# Mutating a minibinder against a Bacillota conserved domain protein

The target was a conserved domain protein from Bacillota, or possibly one domain of it.

Target sequence: MFIINWRNVNSVKELKTLGSFKEVKECIRLDTKQKITARGWDDLFKKIKEITTPSEQYFISPSIEYIFYLVELDGEIRMNKLNITSKLFKDKKEAKSWRDKISKLIHPDVCPHAKSSEAMMKLNELYQQMTGRE

Starting binder, the first reference: SEQQETRRKALEVAQRLKRIRRFAQNKSKQIMPVQIIIQLIEEFLASEPEPDPEIIRLLEELKAVKDRPGEAAAQRIEAIIAAIIDALLPLAQ

Predicted complex (target, then binder):
Amino acid sequence: MFIINWRNVNSVKELKTLGSFKEVKECIRLDTKQKITARGWDDLFKKIKEITTPSEQYFISPSIEYIFYLVELDGEIRMNKLNITSKLFKDKKEAKSWRDKISKLIHPDVCPHAKSSEAMMKLNELYQQMTGRE
Amino acid sequence: SEQQETRRKALEVAQRLKRIRRFAQNKSKQIMPVQIIIQLIEEFLASEPEPDPEIIRLLEELKAVKDRPGEAAAQRIEAIIAAIIDALLPLAQ
Repeated sequence: MFIINWRNVNSVKELKTLGSFKEVKECIRLDTKQKITARGWDDLFKKIKEITTPSEQYFISPSIEYIFYLVELDGEIRMNKLNITSKLFKDKKEAKSWRDKISKLIHPDVCPHAKSSEAMMKLNELYQQMTGRE
Repeated sequence: SEQQETRRKALEVAQRLKRIRRFAQNKSKQIMPVQIIIQLIEEFLASEPEPDPEIIRLLEELKAVKDRPGEAAAQRIEAIIAAIIDALLPLAQ
């Protein structure tokens, strides 16, 4: 599974190089929290250009952004960027929901990256700290 | 009753702090999440009709040292957290 940079594509040809139709749609859904309905590659490209914003250029995708936070940051800054609050330490259901949401963004099967496995390990360590699970 | 609710909340906070502390001690690369610990204690104190002055004092001490670097600061932080847990246990009885 490749790192999917769907925001900066300039053609349908380029979009097709990023992965399968299903893989690209799932990455967009996870990154934007919106289900994209598209009947083909042309329709998908058109919809991508409608939702792209300039502020997201600092990270190629939310998946890369969260991998960076988990792997390259630490301490208070990492917790702030991942929206970790006391609620996650008080409520195991909230902690599980938080972990599952981020896992869907960074999992190697959906959005692969050289550091995706390390990011998953860090995510699980944070989850264990929240819930007390070993 | 109000006393029973204080007892329950104090036990819950103490148990959460003990778990967080134990996990941080057992994982060589885990950072003590001091801001989360402060939030948990603040939420407990805000919910109390008569907040314990010793816990308030210890929380202020923790806030004062939380950003200091080095092993001495880390040891001081650990000691303050342990003292807060010890102050919570009598309330939980």

All structures and binding effects here were computed rather than measured, and could be mistaken.

## Mutant 1: glutamine 35 to valine

Relative to the reference, glutamine 35 to valine was predicted to bind worse. Gln35, in the binder's second helix, had rested against target Glu76, whereas the mutant could not be placed reliably. Valine, short and branched near the backbone, may have lacked the reach. Gln35 stayed.

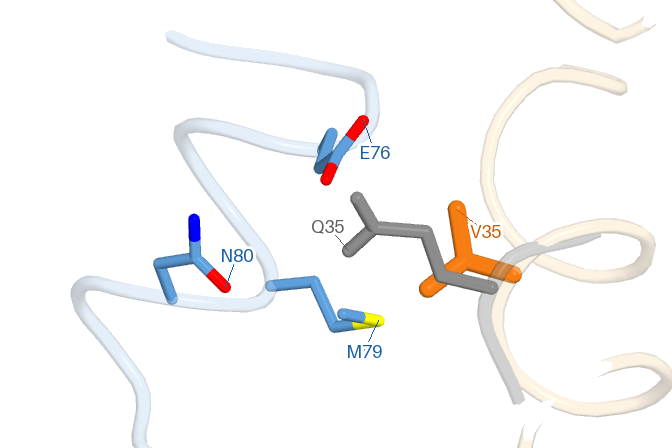
Glutamine 35 to valine near target Glu76, Met79 and Asn80, with the old side chain gray, the new orange and target residues blue. These views use one predicted model apiece and draw its polar contacts as dashes; the text goes by what most predictions agree on, which may be fewer bonds.

## Mutant 2: glutamine 35 to leucine

Following glutamine 35 to leucine, the binder was expected to hold the target more tightly. Leu35 kept the contact with target Glu76 and added Met79, plausibly because leucine carries its nonpolar branch farther out than valine does.

Elsewhere, binder Met32 settled against target Met79 and Ile84, and binder Arg19 traded contact with target Thr131 for a hydrogen bond to the Gln129 backbone. Binder Arg16 and Gln30 lost hydrogen bonds to target Phe89 and Glu125, respectively. This mutant became the reference.

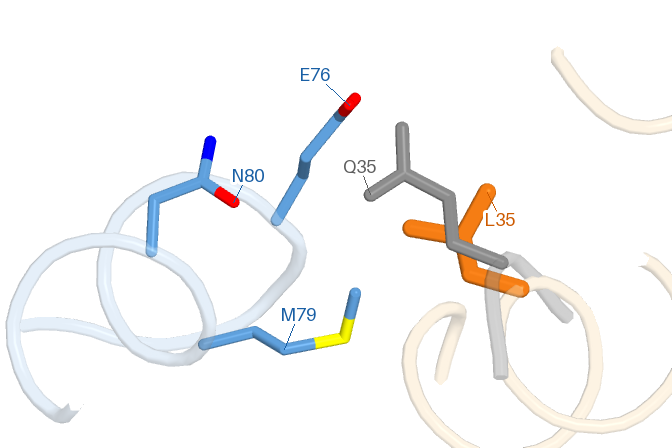
Glutamine 35 to leucine near target Glu76, Met79 and Asn80.

## Mutant 3: glutamine 30 to lysine

When glutamine 30 to lysine was introduced, predicted binding weakened greatly. Gln30, in a binder loop, had only grazed target Arg78, yet the mutant had no dependable bound structure. So slight a contact explained little, though lysine's positive charge may have repelled the arginine. The mutation was dropped.

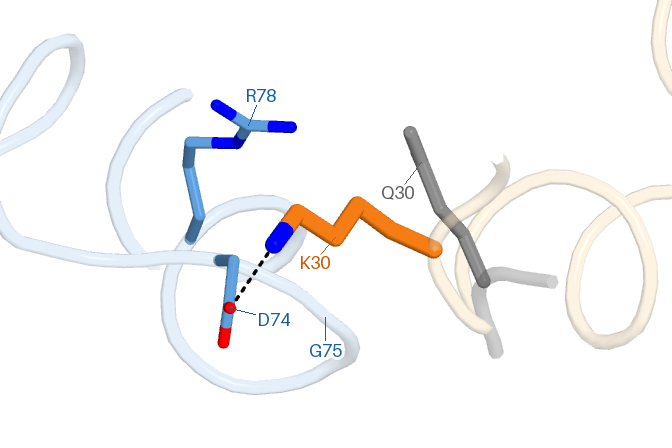
Glutamine 30 to lysine near target Asp74, Gly75 and Arg78.

## Mutant 4: isoleucine 36 to methionine

Isoleucine 36 to methionine sharply weakened the modelled interaction. From the second helix, binder Ile36 had nestled against target Met79, Thr85, Ser86 and Phe89; with methionine, the binding position was uncertain. Both residues are hydrophobic, which suggested that isoleucine's compact, branched shape mattered. Ile36 was retained.

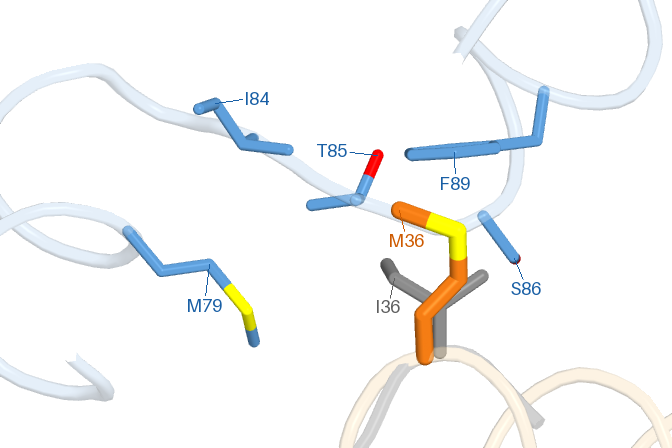
Isoleucine 36 to methionine, overlaid on the reference pose, near target Met79, Thr85, Ser86 and Phe89.

## Mutant 5: phenylalanine 23 to lysine, isoleucine 37 to valine, isoleucine 56 to valine

Compared with the reference, this triple mutant was predicted to bind far worse. Phe23, in the binder's first helix, had lain against target Gln128, Gln129 and Gly132. Binder Ile37 and Ile56, in the second and third helices, had made no consistent target contact, though shortening them might have loosened the binder's own packing. No credible complex emerged to separate these effects, and all three mutations were dropped.

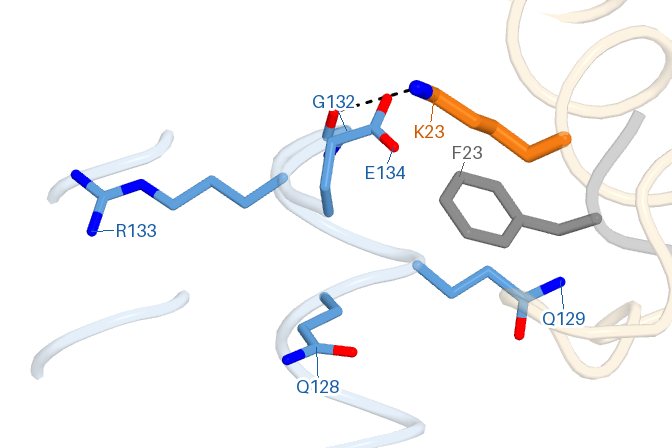
Phenylalanine 23 to lysine near target Gln128, Gln129 and Gly132.

## Mutant 6: proline 33 to valine, isoleucine 36 to lysine, glutamine 39 to tyrosine

After these three mutations, the binder was expected to bind much less tightly. Along its second helix, Pro33 had brushed target Gln129, Ile36 had covered the patch around target Met79 and Phe89, and Gln39 had hydrogen-bonded to the target's Ser86 backbone. The mutant had no reliable placement. Burying lysine's charge was one possible cause, not tested alone. The reference stood.

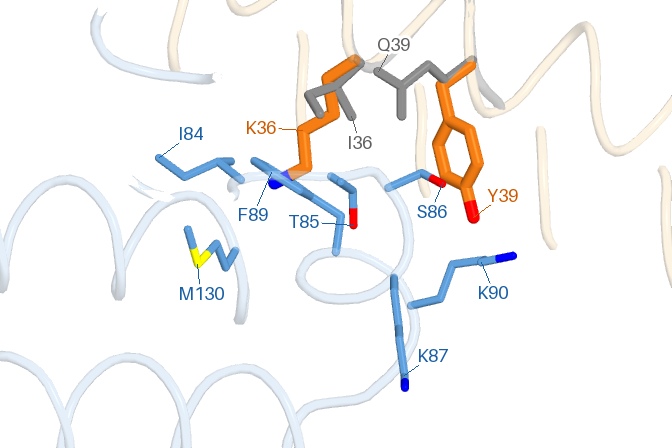
Isoleucine 36 to lysine and glutamine 39 to tyrosine, overlaid on the reference pose, near target Thr85, Ser86 and Phe89.

## Mutant 7: glutamine 39 to asparagine

With glutamine 39 to asparagine introduced, computed binding fell steeply. Binder Gln39 had reached the backbone of target Ser86, whereas the mutant's position was unresolved. Asparagine offers the same amide on a chain one carbon shorter, so the hydrogen bond probably depended on length. Gln39 stayed.

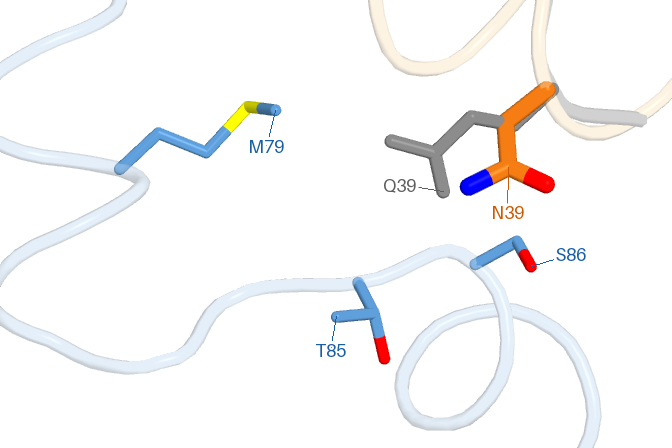
Glutamine 39 to asparagine, overlaid on the reference pose, near target Met79, Thr85 and Ser86.

## Mutant 8: arginine 19 to tyrosine, glutamine 39 to isoleucine, glutamate 43 to histidine

Together, these mutations severely weakened the predicted interaction. Arg19, in the binder's first helix, had hydrogen-bonded to the target backbone at Phe89, Gln129 and Met130. In the second helix, binder Gln39 and Glu43 had bonded to target Ser86, and Glu43 had formed a salt bridge with target Lys90. No trustworthy complex remained, perhaps because several polar links were disturbed at once. None was kept.

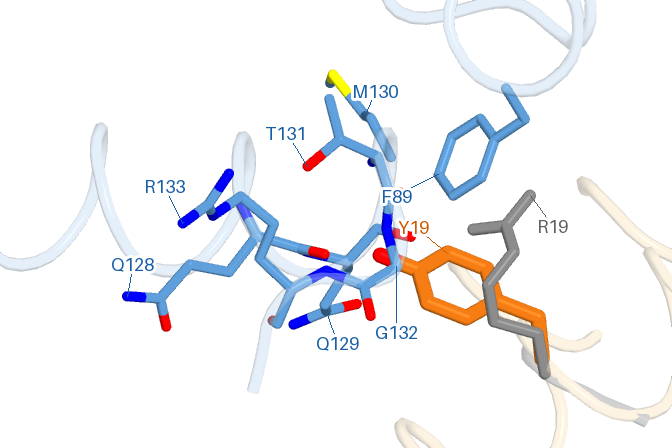
Arginine 19 to tyrosine, overlaid on the reference pose, near target Phe89, Gln129 and Met130.

## Mutant 9: phenylalanine 23 to lysine

Relative to the reference, phenylalanine 23 to lysine alone was predicted to bind about the same. Binder Lys23 still touched target Gly132 but gave up Gln128 and Gln129. The aromatic ring thus seemed dispensable, and mutant 5 had probably suffered from its valines or from the combination. The reference kept Phe23.

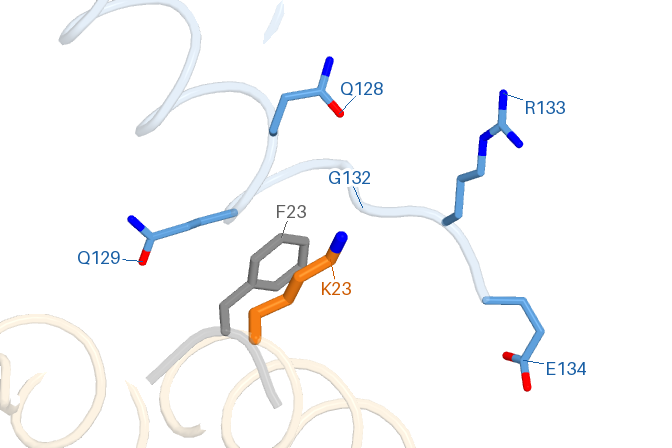
Phenylalanine 23 to lysine near target Gln128, Gln129 and Gly132.

## Mutant 10: arginine 19 to asparagine

Following arginine 19 to asparagine, much looser binding was expected. Binder Arg19 had touched target Gly132 and bonded to the backbone of Phe89, Gln129 and Met130; the mutant found no convincing position. Asparagine, short and neutral, probably could not span those backbone groups as arginine did. Arg19 was retained.

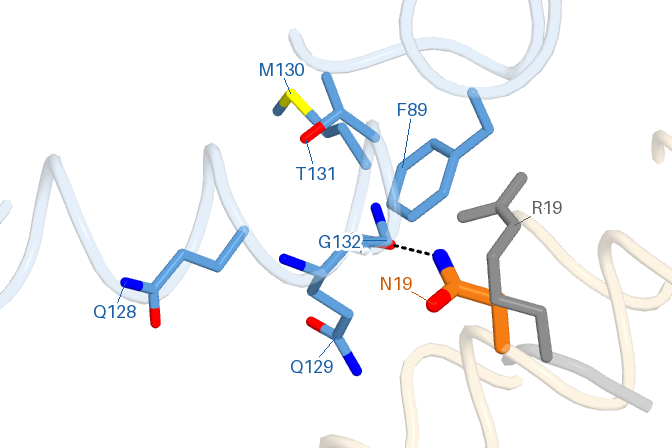
Arginine 19 to asparagine near target Phe89, Gln129 and Met130.

## Mutant 11: lysine 18 to arginine, phenylalanine 23 to arginine, aspartate 52 to serine

When these three mutations entered the reference, predicted binding improved greatly. Binder Arg23 lay against target Gln129, Thr131 and Gly132, exchanging phenylalanine's Gln128 contact for Thr131, while binder Arg19 lost its hydrogen bonds to the target backbone. Binder positions 18, in the first helix, and 52, in a loop, had no lasting target contact before or after.

Arg23 was therefore the likeliest contributor, although this mutant did not isolate it. All three mutations passed into the new reference.

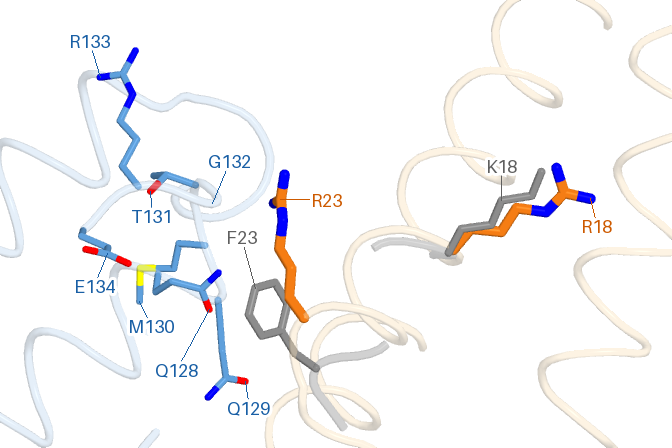
Phenylalanine 23 to arginine and lysine 18 to arginine, with target Gln129, Thr131 and Gly132.

## Mutant 12: arginine 16 to phenylalanine

Arginine 16 to phenylalanine greatly weakened the computed interaction. In the binder's first helix, Phe16 still leaned on target Lys90, but its ring could not replace arginine's hydrogen bond to the target's Phe89 backbone. That loss apparently outweighed a new salt bridge between binder Lys66 and target Glu76. Arg16 stayed.

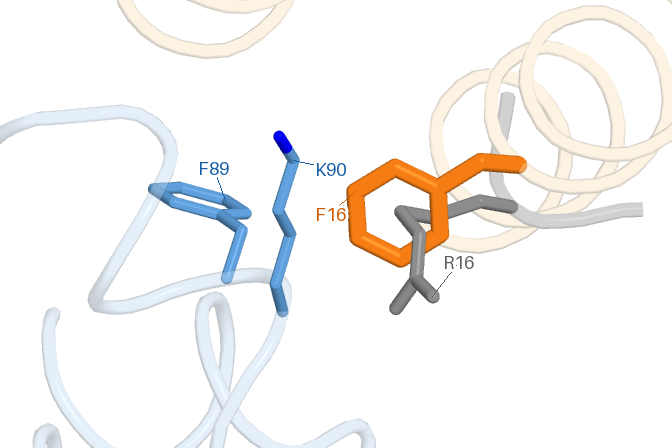
Arginine 16 to phenylalanine near target Phe89 and Lys90.

## Mutant 13: arginine 16 to alanine, arginine 23 to isoleucine, leucine 35 to methionine

Against the reference, this combination was predicted to bind far worse. Binder Ala16 merely skimmed target Phe89, binder Ile23 touched target Gln128 and Gln129 but not Thr131 or Gly132, and binder Met35 kept target Glu76 but lost Met79.

The binder shifted, and its Met32 left target Met79, Ile84 and Phe89. Binder Arg19 regained backbone hydrogen bonds and Glu12 met target Lys90, seemingly without compensating. No single mutation could be blamed, and none was kept.

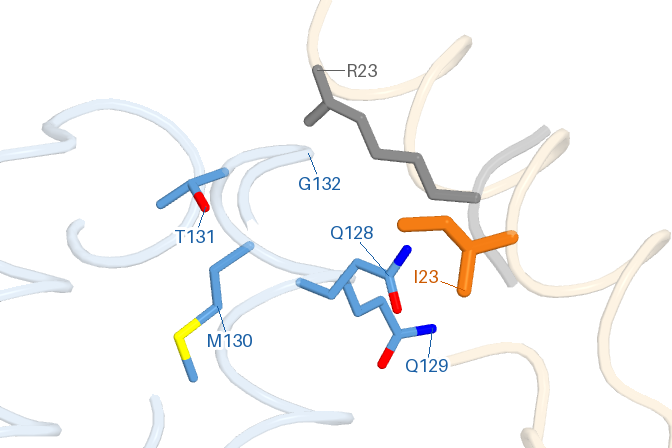
Arginine 23 to isoleucine near target Gln128 through Gly132.

## Mutant 14: lysine 9 to glutamine

Following lysine 9 to glutamine, the binder was expected to bind more tightly. Neither residue at this first-helix position touched the target consistently, so the contacts did not explain the gain. This mutant became the reference.

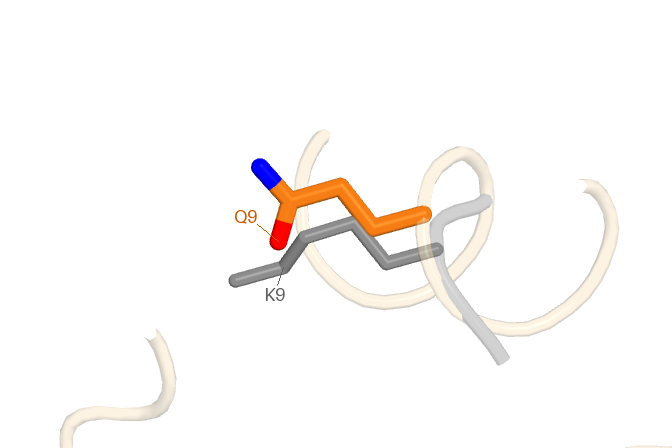
Lysine 9 to glutamine, with no target residue near enough to draw.

## Mutant 15: isoleucine 31 to lysine

When isoleucine 31 to lysine was introduced, modelled binding weakened sharply. Ile31, at the start of the binder's second helix, had rested on target Gly75. Lysine instead formed a salt bridge with target Asp74 and a backbone hydrogen bond with target Gln129.

Other contacts appeared too, but binder Gln30 lost its bond to target Gln129, and binder Met32 left target Met79 and Ile84. The new polar links may not have repaid that lost hydrophobic packing. Ile31 stayed.

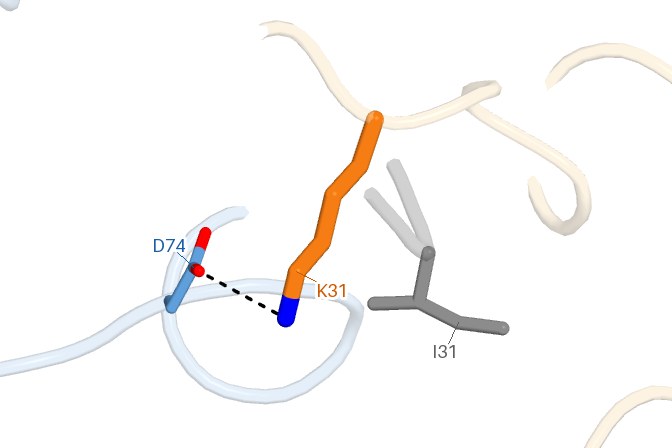
Isoleucine 31 to lysine near target Asp74, with the reference overlaid on the mutant's pose.

## Mutant 16: arginine 23 to threonine

The predicted effect of arginine 23 to threonine was a weaker interaction. In the current reference, binder Arg23 had hydrogen-bonded to the target backbone at Gln129, Met130 and Thr131; threonine only touched Gln129. Binder Arg19 gained a bond to target Phe89, and binder Arg22 a salt bridge with target Glu134, but arginine's reach and multiple hydrogen-bond donors at position 23 seemed worth more. Arg23 was retained.

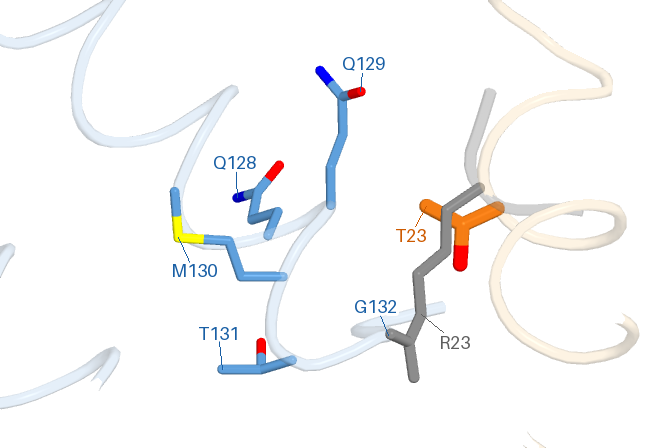
Arginine 23 to threonine near target Gln128 through Gly132.

## Mutant 17: glutamine 9 to leucine, leucine 35 to tyrosine, arginine 68 to glutamate

Relative to the reference, this mutant was computed to bind far worse. Of the binder residues replaced, only Leu35 had steadily engaged the target, at Glu76 and Met79; Gln9 and the loop residue Arg68 had not. The mutant could not be positioned with confidence. Tyrosine may have been too bulky, though the other mutations could also have contributed. The reference stood.

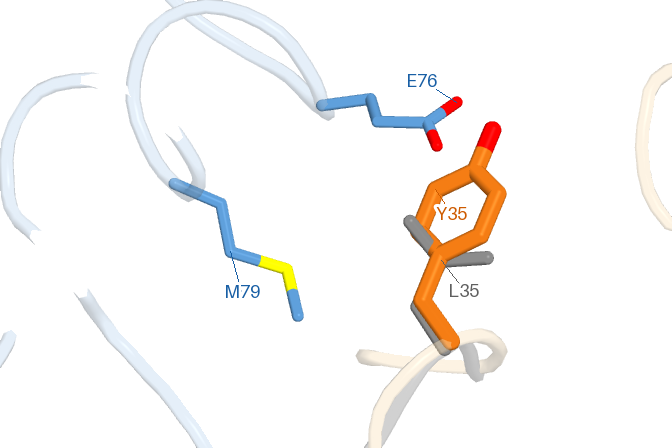
Leucine 35 to tyrosine, overlaid on the reference pose, near target Glu76 and Met79.

## Mutant 18: leucine 35 to lysine

After leucine 35 to lysine, a much looser hold was expected. Binder Lys35 touched target Glu76 without forming a salt bridge, lost Met79 and hydrogen-bonded to Asn80. The binder shifted, its Arg23 moving from target Met130, Thr131 and Gly132 toward Gln128. Nonpolar contact with Met79 thus appeared to help seat the wider interface. Leu35 stayed.

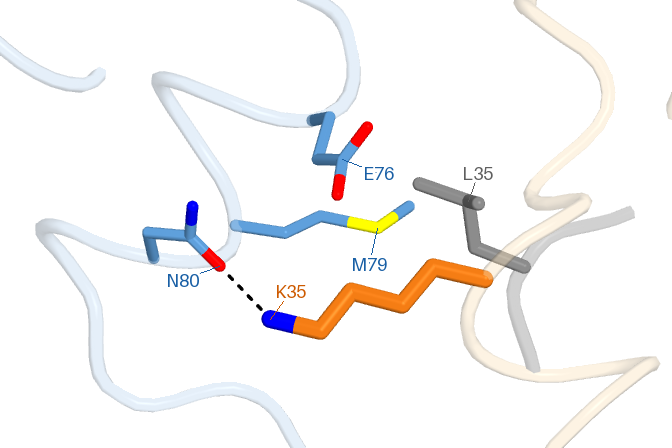
Leucine 35 to lysine near target Glu76, Met79 and Asn80.

## Mutant 19: isoleucine 20 to serine, glutamine 39 to tyrosine, glutamate 43 to glutamine

With these three mutations introduced, predicted binding dropped steeply. Ile20, in the binder's first helix, had leaned on target Phe89, while binder Gln39 had bonded to target Ser86, and binder Glu43 to target Ser86 and Lys90. No dependable complex resulted. Lost hydrophobic surface, tyrosine's bulk and the missing negative charge were all plausible causes. The mutations were dropped.

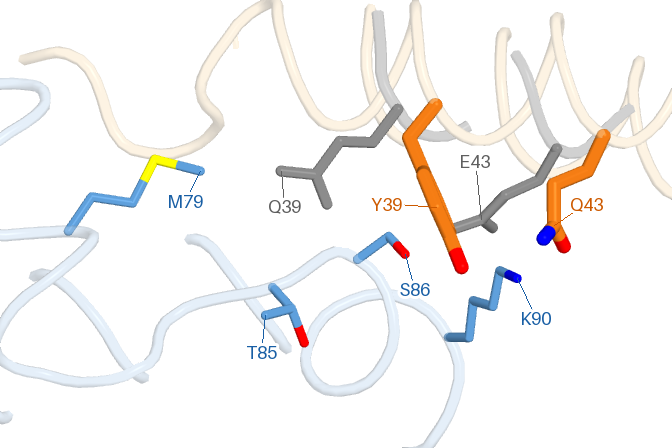
Glutamine 39 to tyrosine and glutamate 43 to glutamine, overlaid on the reference pose, near target Ser86 and Lys90.

## The final design

Mutant 14 was the best overall, predicted to bind far better than the start, with a confidently modelled interface. It carried lysine 9 to glutamine, lysine 18 to arginine, phenylalanine 23 to arginine, glutamine 35 to leucine and aspartate 52 to serine.

Final sequence: SEQQETRRQALEVAQRLRRIRRRAQNKSKQIMPVLIIIQLIEEFLASEPEPSPEIIRLLEELKAVKDRPGEAAAQRIEAIIAAIIDALLPLAQ

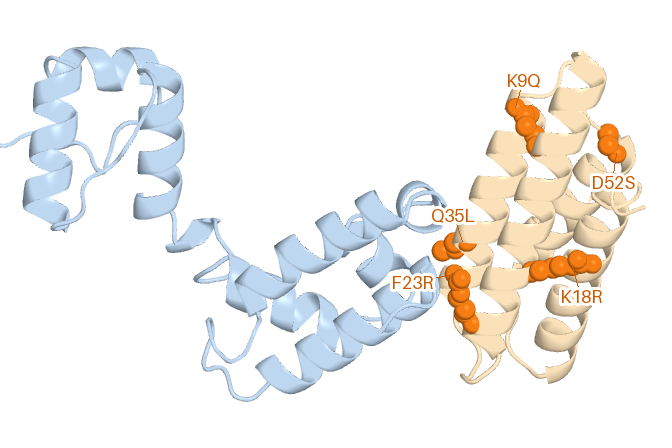
The final complex, with the target pale blue, the binder pale orange and side chains differing from the start as orange spheres.

## What the predictions favored

The predictions favored closely fitted nonpolar side chains over target Met79, Ile84 and Phe89, supplied by binder Ile20, Met32, Leu35 and Ile36. Leucine did best at position 35, and isoleucine beat methionine at 36. On the flanks, binder Ile31 covered target Gly75, and binder Leu40 covered target Ser86 and Lys90. Met32 and Leu40 were never varied.

Around this patch, they favored long polar side chains reaching the target backbone: binder Arg16 to target Phe89, binder Arg23 to target Gln129 through Thr131, and binder Gln39 to target Ser86. Binder Glu43 paired with target Lys90, though it was never mutated alone.

They argued against lysine at binder positions 30, 31 and 35, valine at 35, an aromatic ring at 16, and short side chains at 23 and 39, or at 19 while it held the target backbone. New salt bridges did not rescue predicted binding when hydrophobic packing or backbone hydrogen bonds were lost.